# Fitting a nanobody to a strand and helix of an HPr protein

This site asks a binder to handle two kinds of chemistry side by side. An exposed strand offers backbone groups that need well-aligned hydrogen-bond partners, while the neighbouring helix mixes hydrocarbon surface with charged and polar side chains. The target is an HPr family phosphocarrier protein from Desulfogranum marinum, and the binder is a 125-residue nanobody. All structures and binding effects here are computed, and none has been measured.

Target sequence: MSQVIASYNIGNSKGVHGRVATKLAEIALEFDVEVLIEHNGSQVSCDSILDVLSMALVHGSEVQVILSGEKARSALVEIGAVLTAENDP

Starting nanobody: DVQLVESGGGSVQAGGSLRLSCAASGKTFSIDVMGWFRQAPGKEREGVAAGLRGEKILYYADSVKGRFTVSLDNAENTVYLQMNSLKPEDTALYYCAASTKDYENNLKVENYDYWGQGTQVTVSS

Backbone model:
């Protein structure tokens, strides 16, 4: 059993708002993985859209993502794309 | 032809720390992933930690999470393993390994093309 860890800077000019948070939750469900986001010592699960929104991640925020599950590496590709994209998913 | 040379092994008491290094030489431009494996007496070789070259994507076995840190120096083709809070269960021969491909699971022995000779880590209680 293993974890996959990576860091990204938030690319969306509006930050991680509702549409972004929803897409992150959808990816976690689709790949059957746990996705944790860490920023400034706080860590939340992407399963909770409200918790993700509470992090108030703005454009340029650096976050660490921690994925667990059999398809974690494949899910990371999608998570990274969403977090770094300039436009909404 | 890639050669891997480990260093930094030794003996330490439980709770101690060690830092392993592995230098790659030869046709290193083809290496995508470098990692650490270990084999305790009577057990199968298992993945410990790994990282992709050029990207900061890191892999850790659950048994070492929070205690071990893997890092890569891409300019020098060197991978490191910082081992903290060592336990007697961490006693093993530690191998450096390199792969020419990025796999779904980079902690699997069968996914690695090149291997070092290993460095012994012994943790006494």

Numbering runs sequentially along each chain, without an antibody numbering scheme. In the starting model, nanobody residues Leu58, Tyr60 and Asp62 make backbone hydrogen bonds with the target's Ile5, Gln3 and Met1, respectively. The nanobody's CDR2 loop also reaches the target helix around Arg73, as does CDR3. Every change below is in the nanobody, and each mutant is built on, and compared with, the best design so far.

## Gly54Ile

Gly54Ile is predicted to stabilize the complex. Neither residue at this CDR2 position makes a steady contact with the target, and the nanobody's Glu104 even loses a hydrogen bond to the backbone of target Arg73, so the contacts don't explain the gain. Replacing a flexible glycine might restrict the loop helpfully. Ile54 is carried forward.

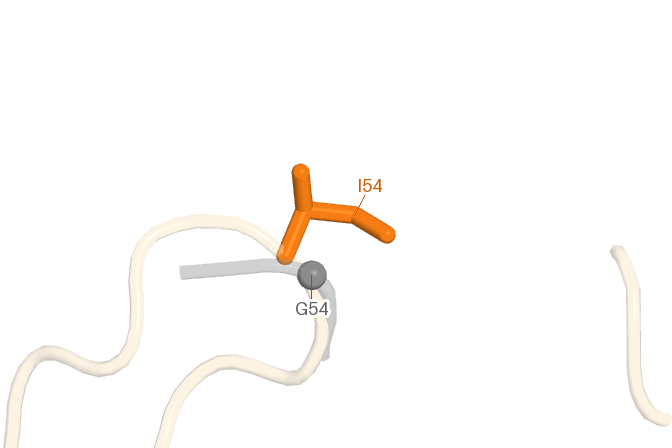
Gly54Ile, with no target residue near enough to draw; close-ups show the old side chain in gray, the new one in orange and target residues in blue. Each close-up shows one of several predicted models, with close polar atoms joined by dashes; some don't hold up in repeat predictions, and the text doesn't count them.

## Ile57Pro

With Ile57Pro, the binder is expected to bind far less avidly. Ile57, in CDR2, rests against the target's Arg73 and Leu76, whereas the mutant has no reliably modelled complex. Proline probably fills that space poorly, and its ring constrains the backbone right beside the strand pairing. Ile57 stays.

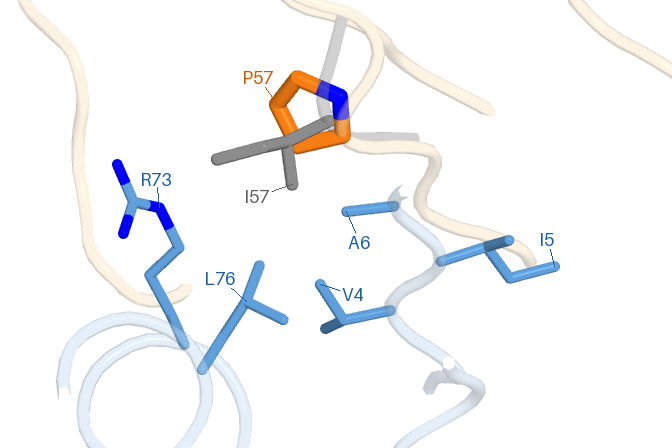
Ile57Pro laid onto the earlier design's pose, with target Val4, Ile5, Ala6, Arg73 and Leu76.

## Tyr103Phe

The predicted effect of Tyr103Phe on binding is neutral. Either ring at this CDR3 position only grazes target Arg73, which suggests that the hydroxyl contributes little. The nanobody's Tyr59 also stops packing against Arg73, with no evident net cost. The change is not kept.

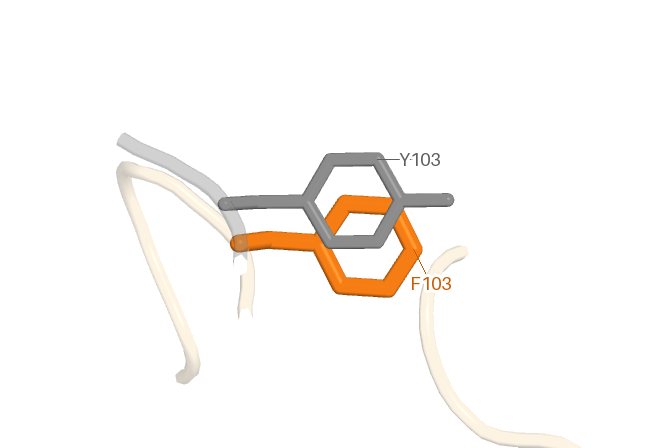
Tyr103Phe, with no target residue close enough to be drawn.

## Leu107Tyr

Leu107Tyr appears highly detrimental to binding in the prediction. Leu107, in CDR3, just brushes the target's Ser2, and with tyrosine the binder can no longer be placed with confidence. So slight a contact hardly accounts for the loss, although a broad, rigid ring may be hard to accommodate here. Leucine is retained.

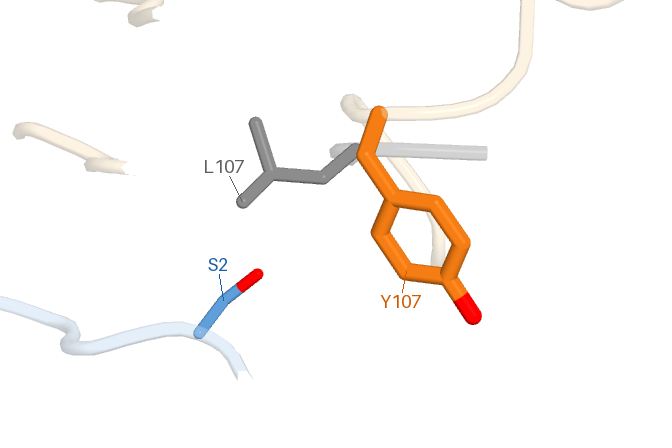
Leu107Tyr beside target Ser2.

## Tyr59His

In the model, Tyr59His greatly destabilizes the complex. Tyr59, in CDR2, bridges the target's strand and helix, lying against Val4 and Arg73 and hydrogen-bonding to the latter. The histidine mutant finds no dependable binding position, plausibly because its smaller, more polar ring covers too little of that surface. It is set aside.

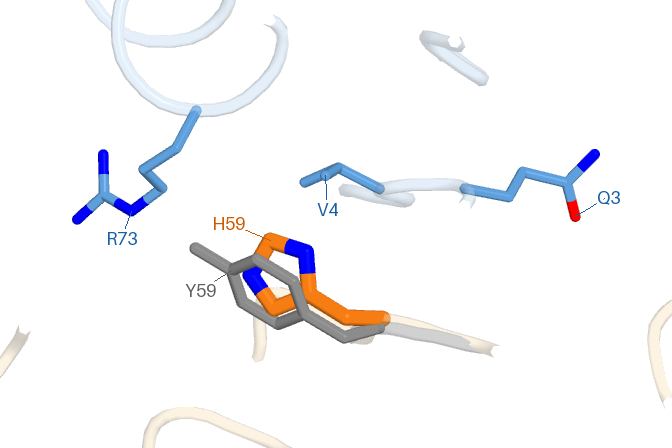
Tyr59His overlaid on the earlier design's pose, with target Gln3, Val4 and Arg73.

## Asn105Leu

With Asn105Leu, the prediction is for much weaker binding. Asn105 has no lasting target contact, yet replacing it leaves the docking uncertain, so lost contacts offer no explanation. Asparagine often supports turns and might help shape CDR3 here. It stays in place.

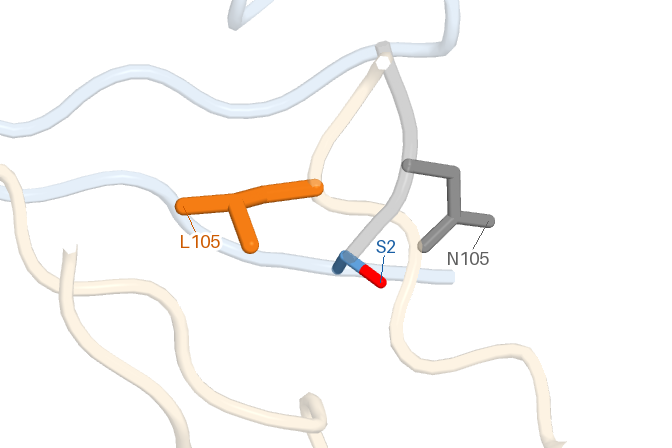
Asn105Leu near target Ser2.

## Tyr59Trp

The computed effect of Tyr59Trp on binding is strongly positive. Tryptophan keeps the packing against target Val4 and Arg73 but gives up tyrosine's hydrogen bond. Meanwhile, the nanobody's Glu104 gains contact with target Lys71 and hydrogen bonds to the backbone of Ala72 and Arg73.

A likely reading is that the larger indole covers the valine and the arginine's long side chain better, which also helps CDR3 settle against the helix. This mutant becomes the best design so far.

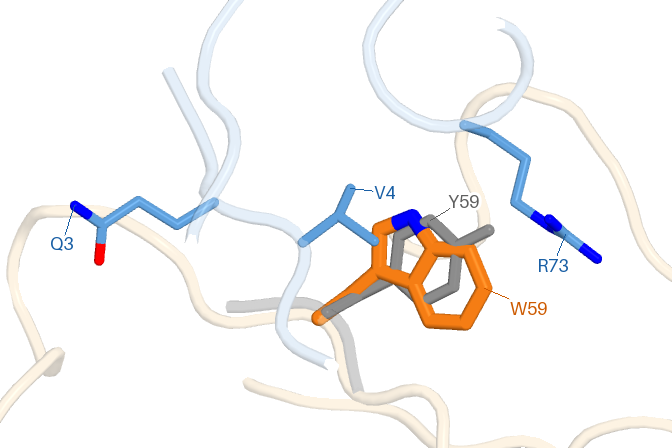
Tyr59Trp with target Gln3, Val4 and Arg73.

## Ile57Asn

Ile57Asn is predicted to be very harmful to binding. Isoleucine gives target Leu76 a nonpolar partner, while the asparagine mutant yields no trustworthy complex. An amide is probably a poor substitute, since it would shed water to face a side chain that cannot hydrogen-bond. The change is dropped.

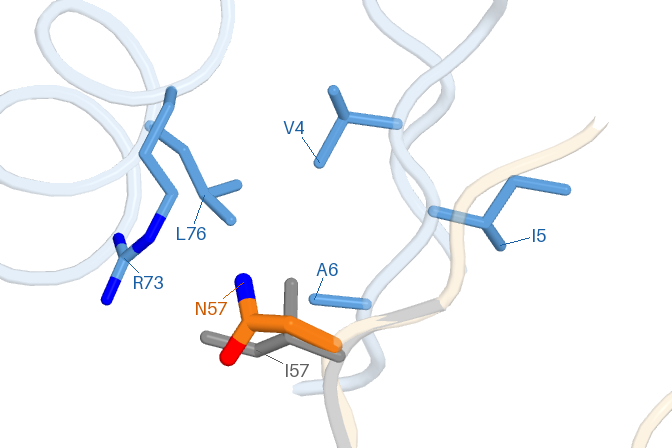
Ile57Asn placed on the earlier design's pose, with target Val4, Ile5, Ala6, Arg73 and Leu76.

## Ile57Glu and Tyr103Glu

Together, Ile57Glu and Tyr103Glu are predicted to destabilize the complex severely. The original residues contact target Leu76 and skim Arg73, respectively, and the mutant's placement is unreliable. Extra acids near an arginine may look attractive, but one would put a charge against leucine. That is a plausible cost, though the two changes cannot be separated. Neither is kept.

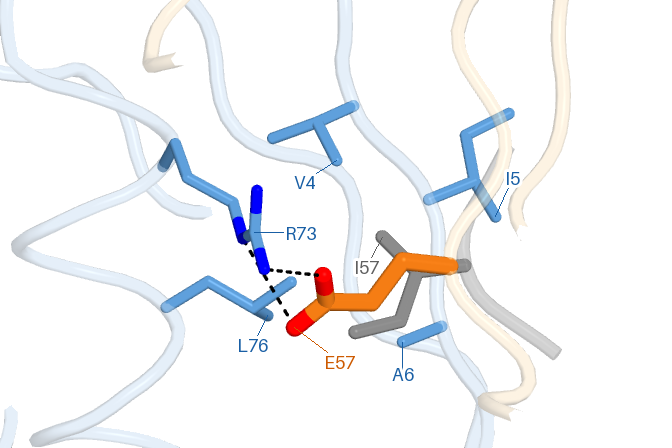
Ile57Glu from the double mutant, with target Val4, Ile5, Ala6, Arg73 and Leu76.

## Ile57Phe

With Ile57Phe, the modelled binder binds far less avidly. Phenylalanine is nonpolar, like the isoleucine that meets target Leu76, yet no convincing docked arrangement emerges. Shape therefore seems to matter too, and a flat ring may not fit where a compact, branched side chain does. Isoleucine remains.

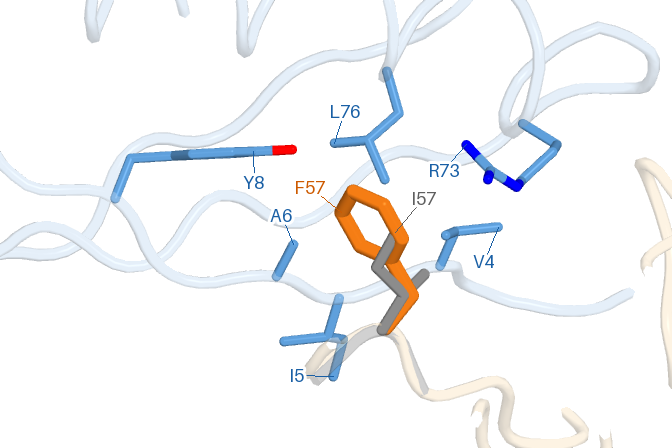
Ile57Phe superposed on the earlier design's pose, with target Val4, Ile5, Ala6, Tyr8, Arg73 and Leu76.

## Leu58Phe and Leu107Met

The combined effect of Leu58Phe and Leu107Met on predicted binding is positive. Position 58, in CDR2, keeps its backbone hydrogen bond with target Ile5. In CDR3, Met107 lies against target Ser2, which leucine only brushed. A slender, flexible methionine may reach that surface in a way the tyrosine ring could not, but neither change is tested alone, so the credit stays shared. Both are carried forward.

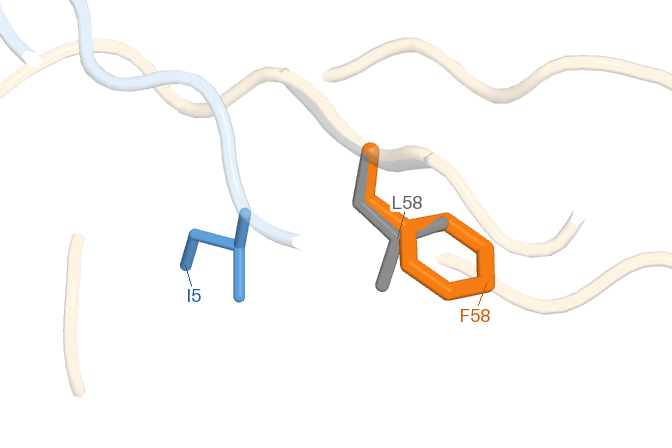
Leu58Phe from the double mutant, beside target Ile5.

## Trp59Tyr

The reversal Trp59Tyr appears very detrimental to modelled binding. Tyrosine regains its hydrogen bond to target Arg73 and still meets Val4, but loses tryptophan's packing against the arginine. The nanobody's Glu104 also loses its bond to the backbone of target Ala72. Broad coverage again seems worth more here than the hydroxyl's hydrogen bond, and Trp59 stays.

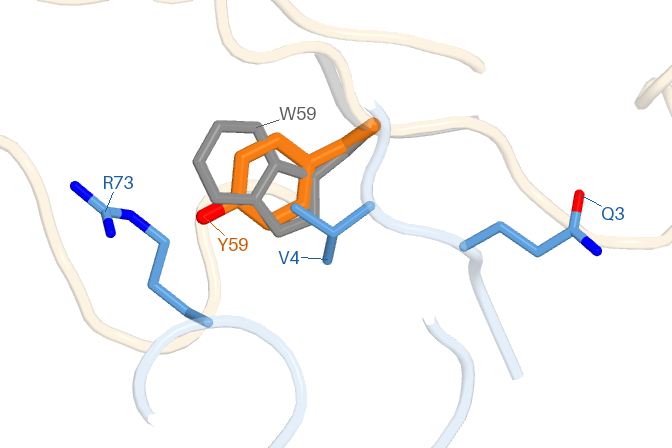
Trp59Tyr with target Gln3, Val4 and Arg73.

## Ile57Met

Ile57Met is computed to destabilize the complex markedly. Methionine actually touches more of the target, reaching Val4 and Arg73 as well as isoleucine's partner Leu76, so lost contact is not the explanation. Isoleucine branches next to the backbone and favors an extended conformation, which may support the adjacent strand pairing. Methionine is not adopted.

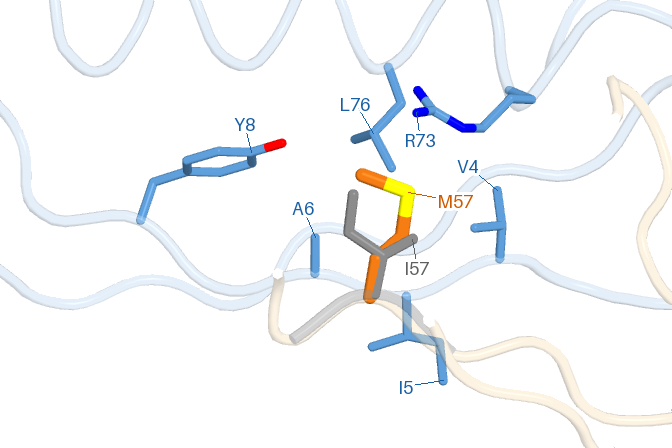
Ile57Met among target Val4, Ile5, Ala6, Tyr8, Arg73 and Leu76.

## Ile57His and Trp59Phe

With Ile57His and Trp59Phe, the binder is predicted to hold the target much less well. The residues that met target Leu76, Val4 and Arg73 are replaced together, and the complex becomes uncertain. A polar ring at 57 and a smaller ring at 59 could each hurt, judging by earlier mutants, but their shares are unknown. Both are discarded.

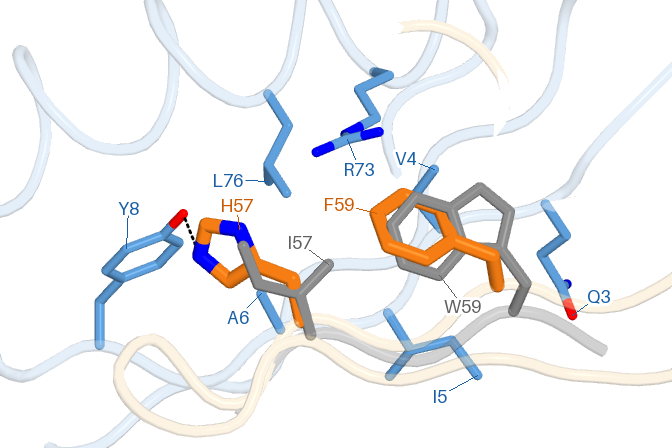
Ile57His and Trp59Phe with target Gln3, Val4, Ile5, Ala6, Tyr8, Arg73 and Leu76.

## Asp102Tyr and Glu104Thr

The predicted effect of Asp102Tyr with Glu104Thr is strongly negative. In CDR3, Asp102 forms a salt bridge with target Arg73. Glu104 lies against Lys71 and Arg73 and hydrogen-bonds to the backbone of Ala72, Arg73 and Ser74, as well as to the serine's side chain.

Exposed backbone NH groups at the start of a helix are natural partners for a carboxylate. The mutant removes both acids and has no well-defined binding mode, though which loss matters more is unresolved. Both acids stay.

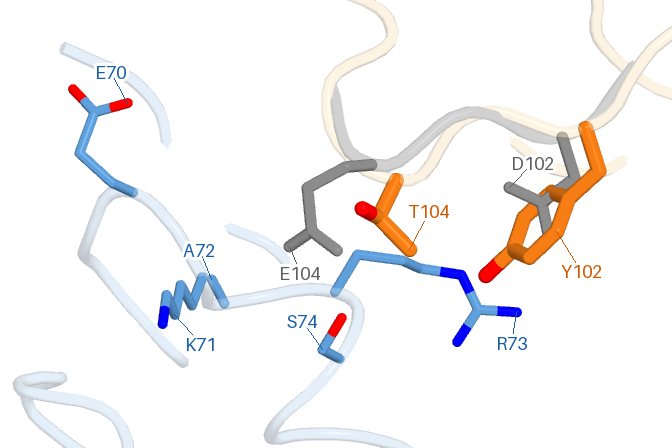
Glu104Thr and Asp102Tyr laid onto the earlier design's pose, with target residues Glu70 to Ser74.

## Lys56Ile and Glu104Asn

Lys56Ile with Glu104Asn appears highly unfavorable in the prediction. At CDR2 position 56, either residue only skims target Ile5, Ala6 and Ser7. Asn104 loses glutamate's hydrogen bonds and is left in glancing contact with target Arg73 and Ser74. The contacts point toward the shorter, uncharged asparagine as the problem, without ruling out a cost at 56. Neither change is kept.

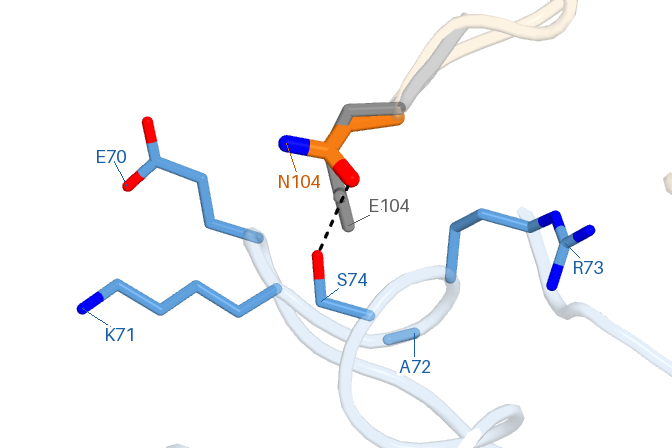
Glu104Asn from the double mutant, with target residues Glu70 to Ser74.

## Phe58Tyr

Phe58Tyr leaves the predicted stability of the complex about unchanged. Both residues make the same backbone hydrogen bond with target Ile5, an interaction that an added ring hydroxyl would not be expected to alter. Phe58 is retained.

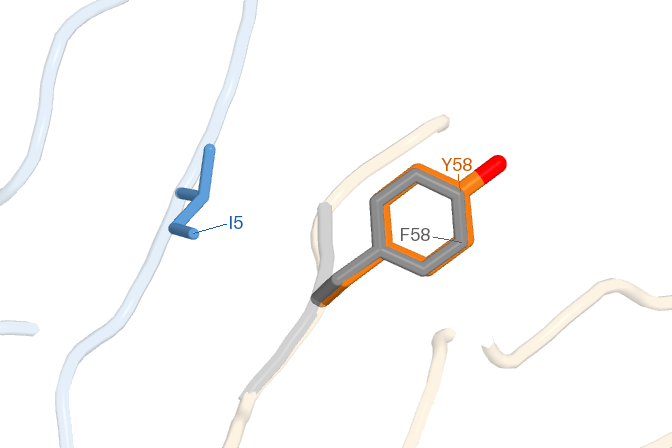
Phe58Tyr beside target Ile5.

## Glu55Arg and Asp102Glu

With Glu55Arg and Asp102Glu, much less avid binding is expected. Glu55, in CDR2, sits at the fringe of target Arg73, while Asp102 forms the salt bridge to it. The mutant cannot be docked convincingly. Arg55 may repel the target's arginine, or the longer Glu102 may misplace its charge, and this pair cannot tell us which. Neither is adopted.

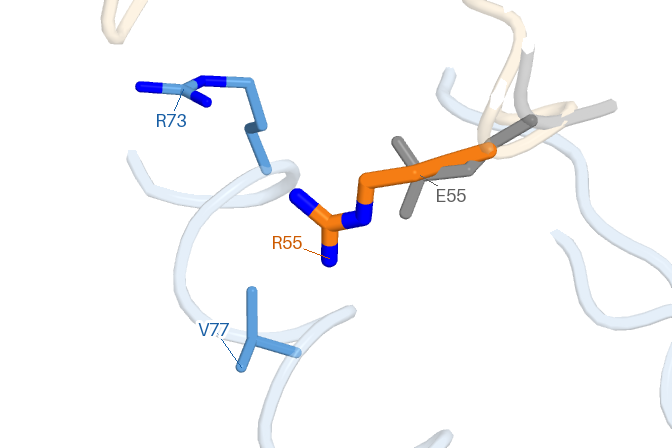
Glu55Arg from the double mutant, with target Arg73 and Val77.

## Asp102Trp and Glu104Ile

The modelled effect of Asp102Trp with Glu104Ile is strongly negative. Neither hydrophobic replacement can reproduce the salt bridge to target Arg73 or the side-chain hydrogen bonds to the start of the helix, and no credible complex results. Extra nonpolar bulk seems a poor trade for this pair of acids, so both changes are dropped.

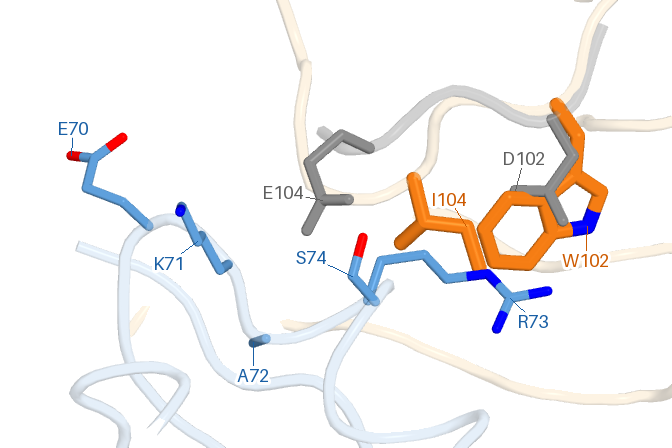
Glu104Ile and Asp102Trp overlaid on the earlier design's pose, with target residues Glu70 to Ser74.

## The resulting design

The best design overall carries Gly54Ile, Leu58Phe, Tyr59Trp and Leu107Met. Its interface is modelled with confidence, and its predicted binding is far better than that of the starting nanobody.

Final sequence: DVQLVESGGGSVQAGGSLRLSCAASGKTFSIDVMGWFRQAPGKEREGVAAGLRIEKIFWYADSVKGRFTVSLDNAENTVYLQMNSLKPEDTALYYCAASTKDYENNMKVENYDYWGQGTQVTVSS

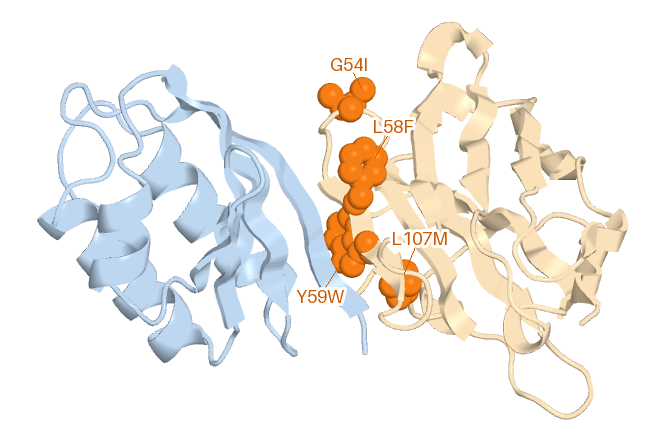
The whole final complex, with the target in pale blue, the binder in pale orange and side chains that differ from the start as orange spheres.

## What this target wants from a binder

Along the target's first strand, the predictions favor backbone pairing from binder positions 58, 60 and 62 to Ile5, Gln3 and Met1. Phenylalanine and tyrosine serve about equally at 58. The binder's Tyr60 and Lys65 add side-chain packing along the strand, though neither is varied here. Methionine at 107 and isoleucine at 54 are also favored, the former only as part of a pair and the latter without a direct contact.

Between strand and helix, the predictions favor closely matched hydrophobic side chains. Binder position 59 does best with a large aromatic, tryptophan, spanning target Val4 and Arg73. Position 57 does best with a compact, branched isoleucine against target Leu76, and every replacement tried there, alone or paired, fares far worse.

At the helix, they favor keeping the binder's Asp102 paired with target Arg73 and its Glu104 reaching the backbone of Ala72 to Ser74, although these acids are only ever replaced in double mutants. The changes to avoid, by these predictions, are swapping out Ile57, shrinking the ring at 59, removing the CDR3 acids, and placing leucine at 105 or tyrosine at 107.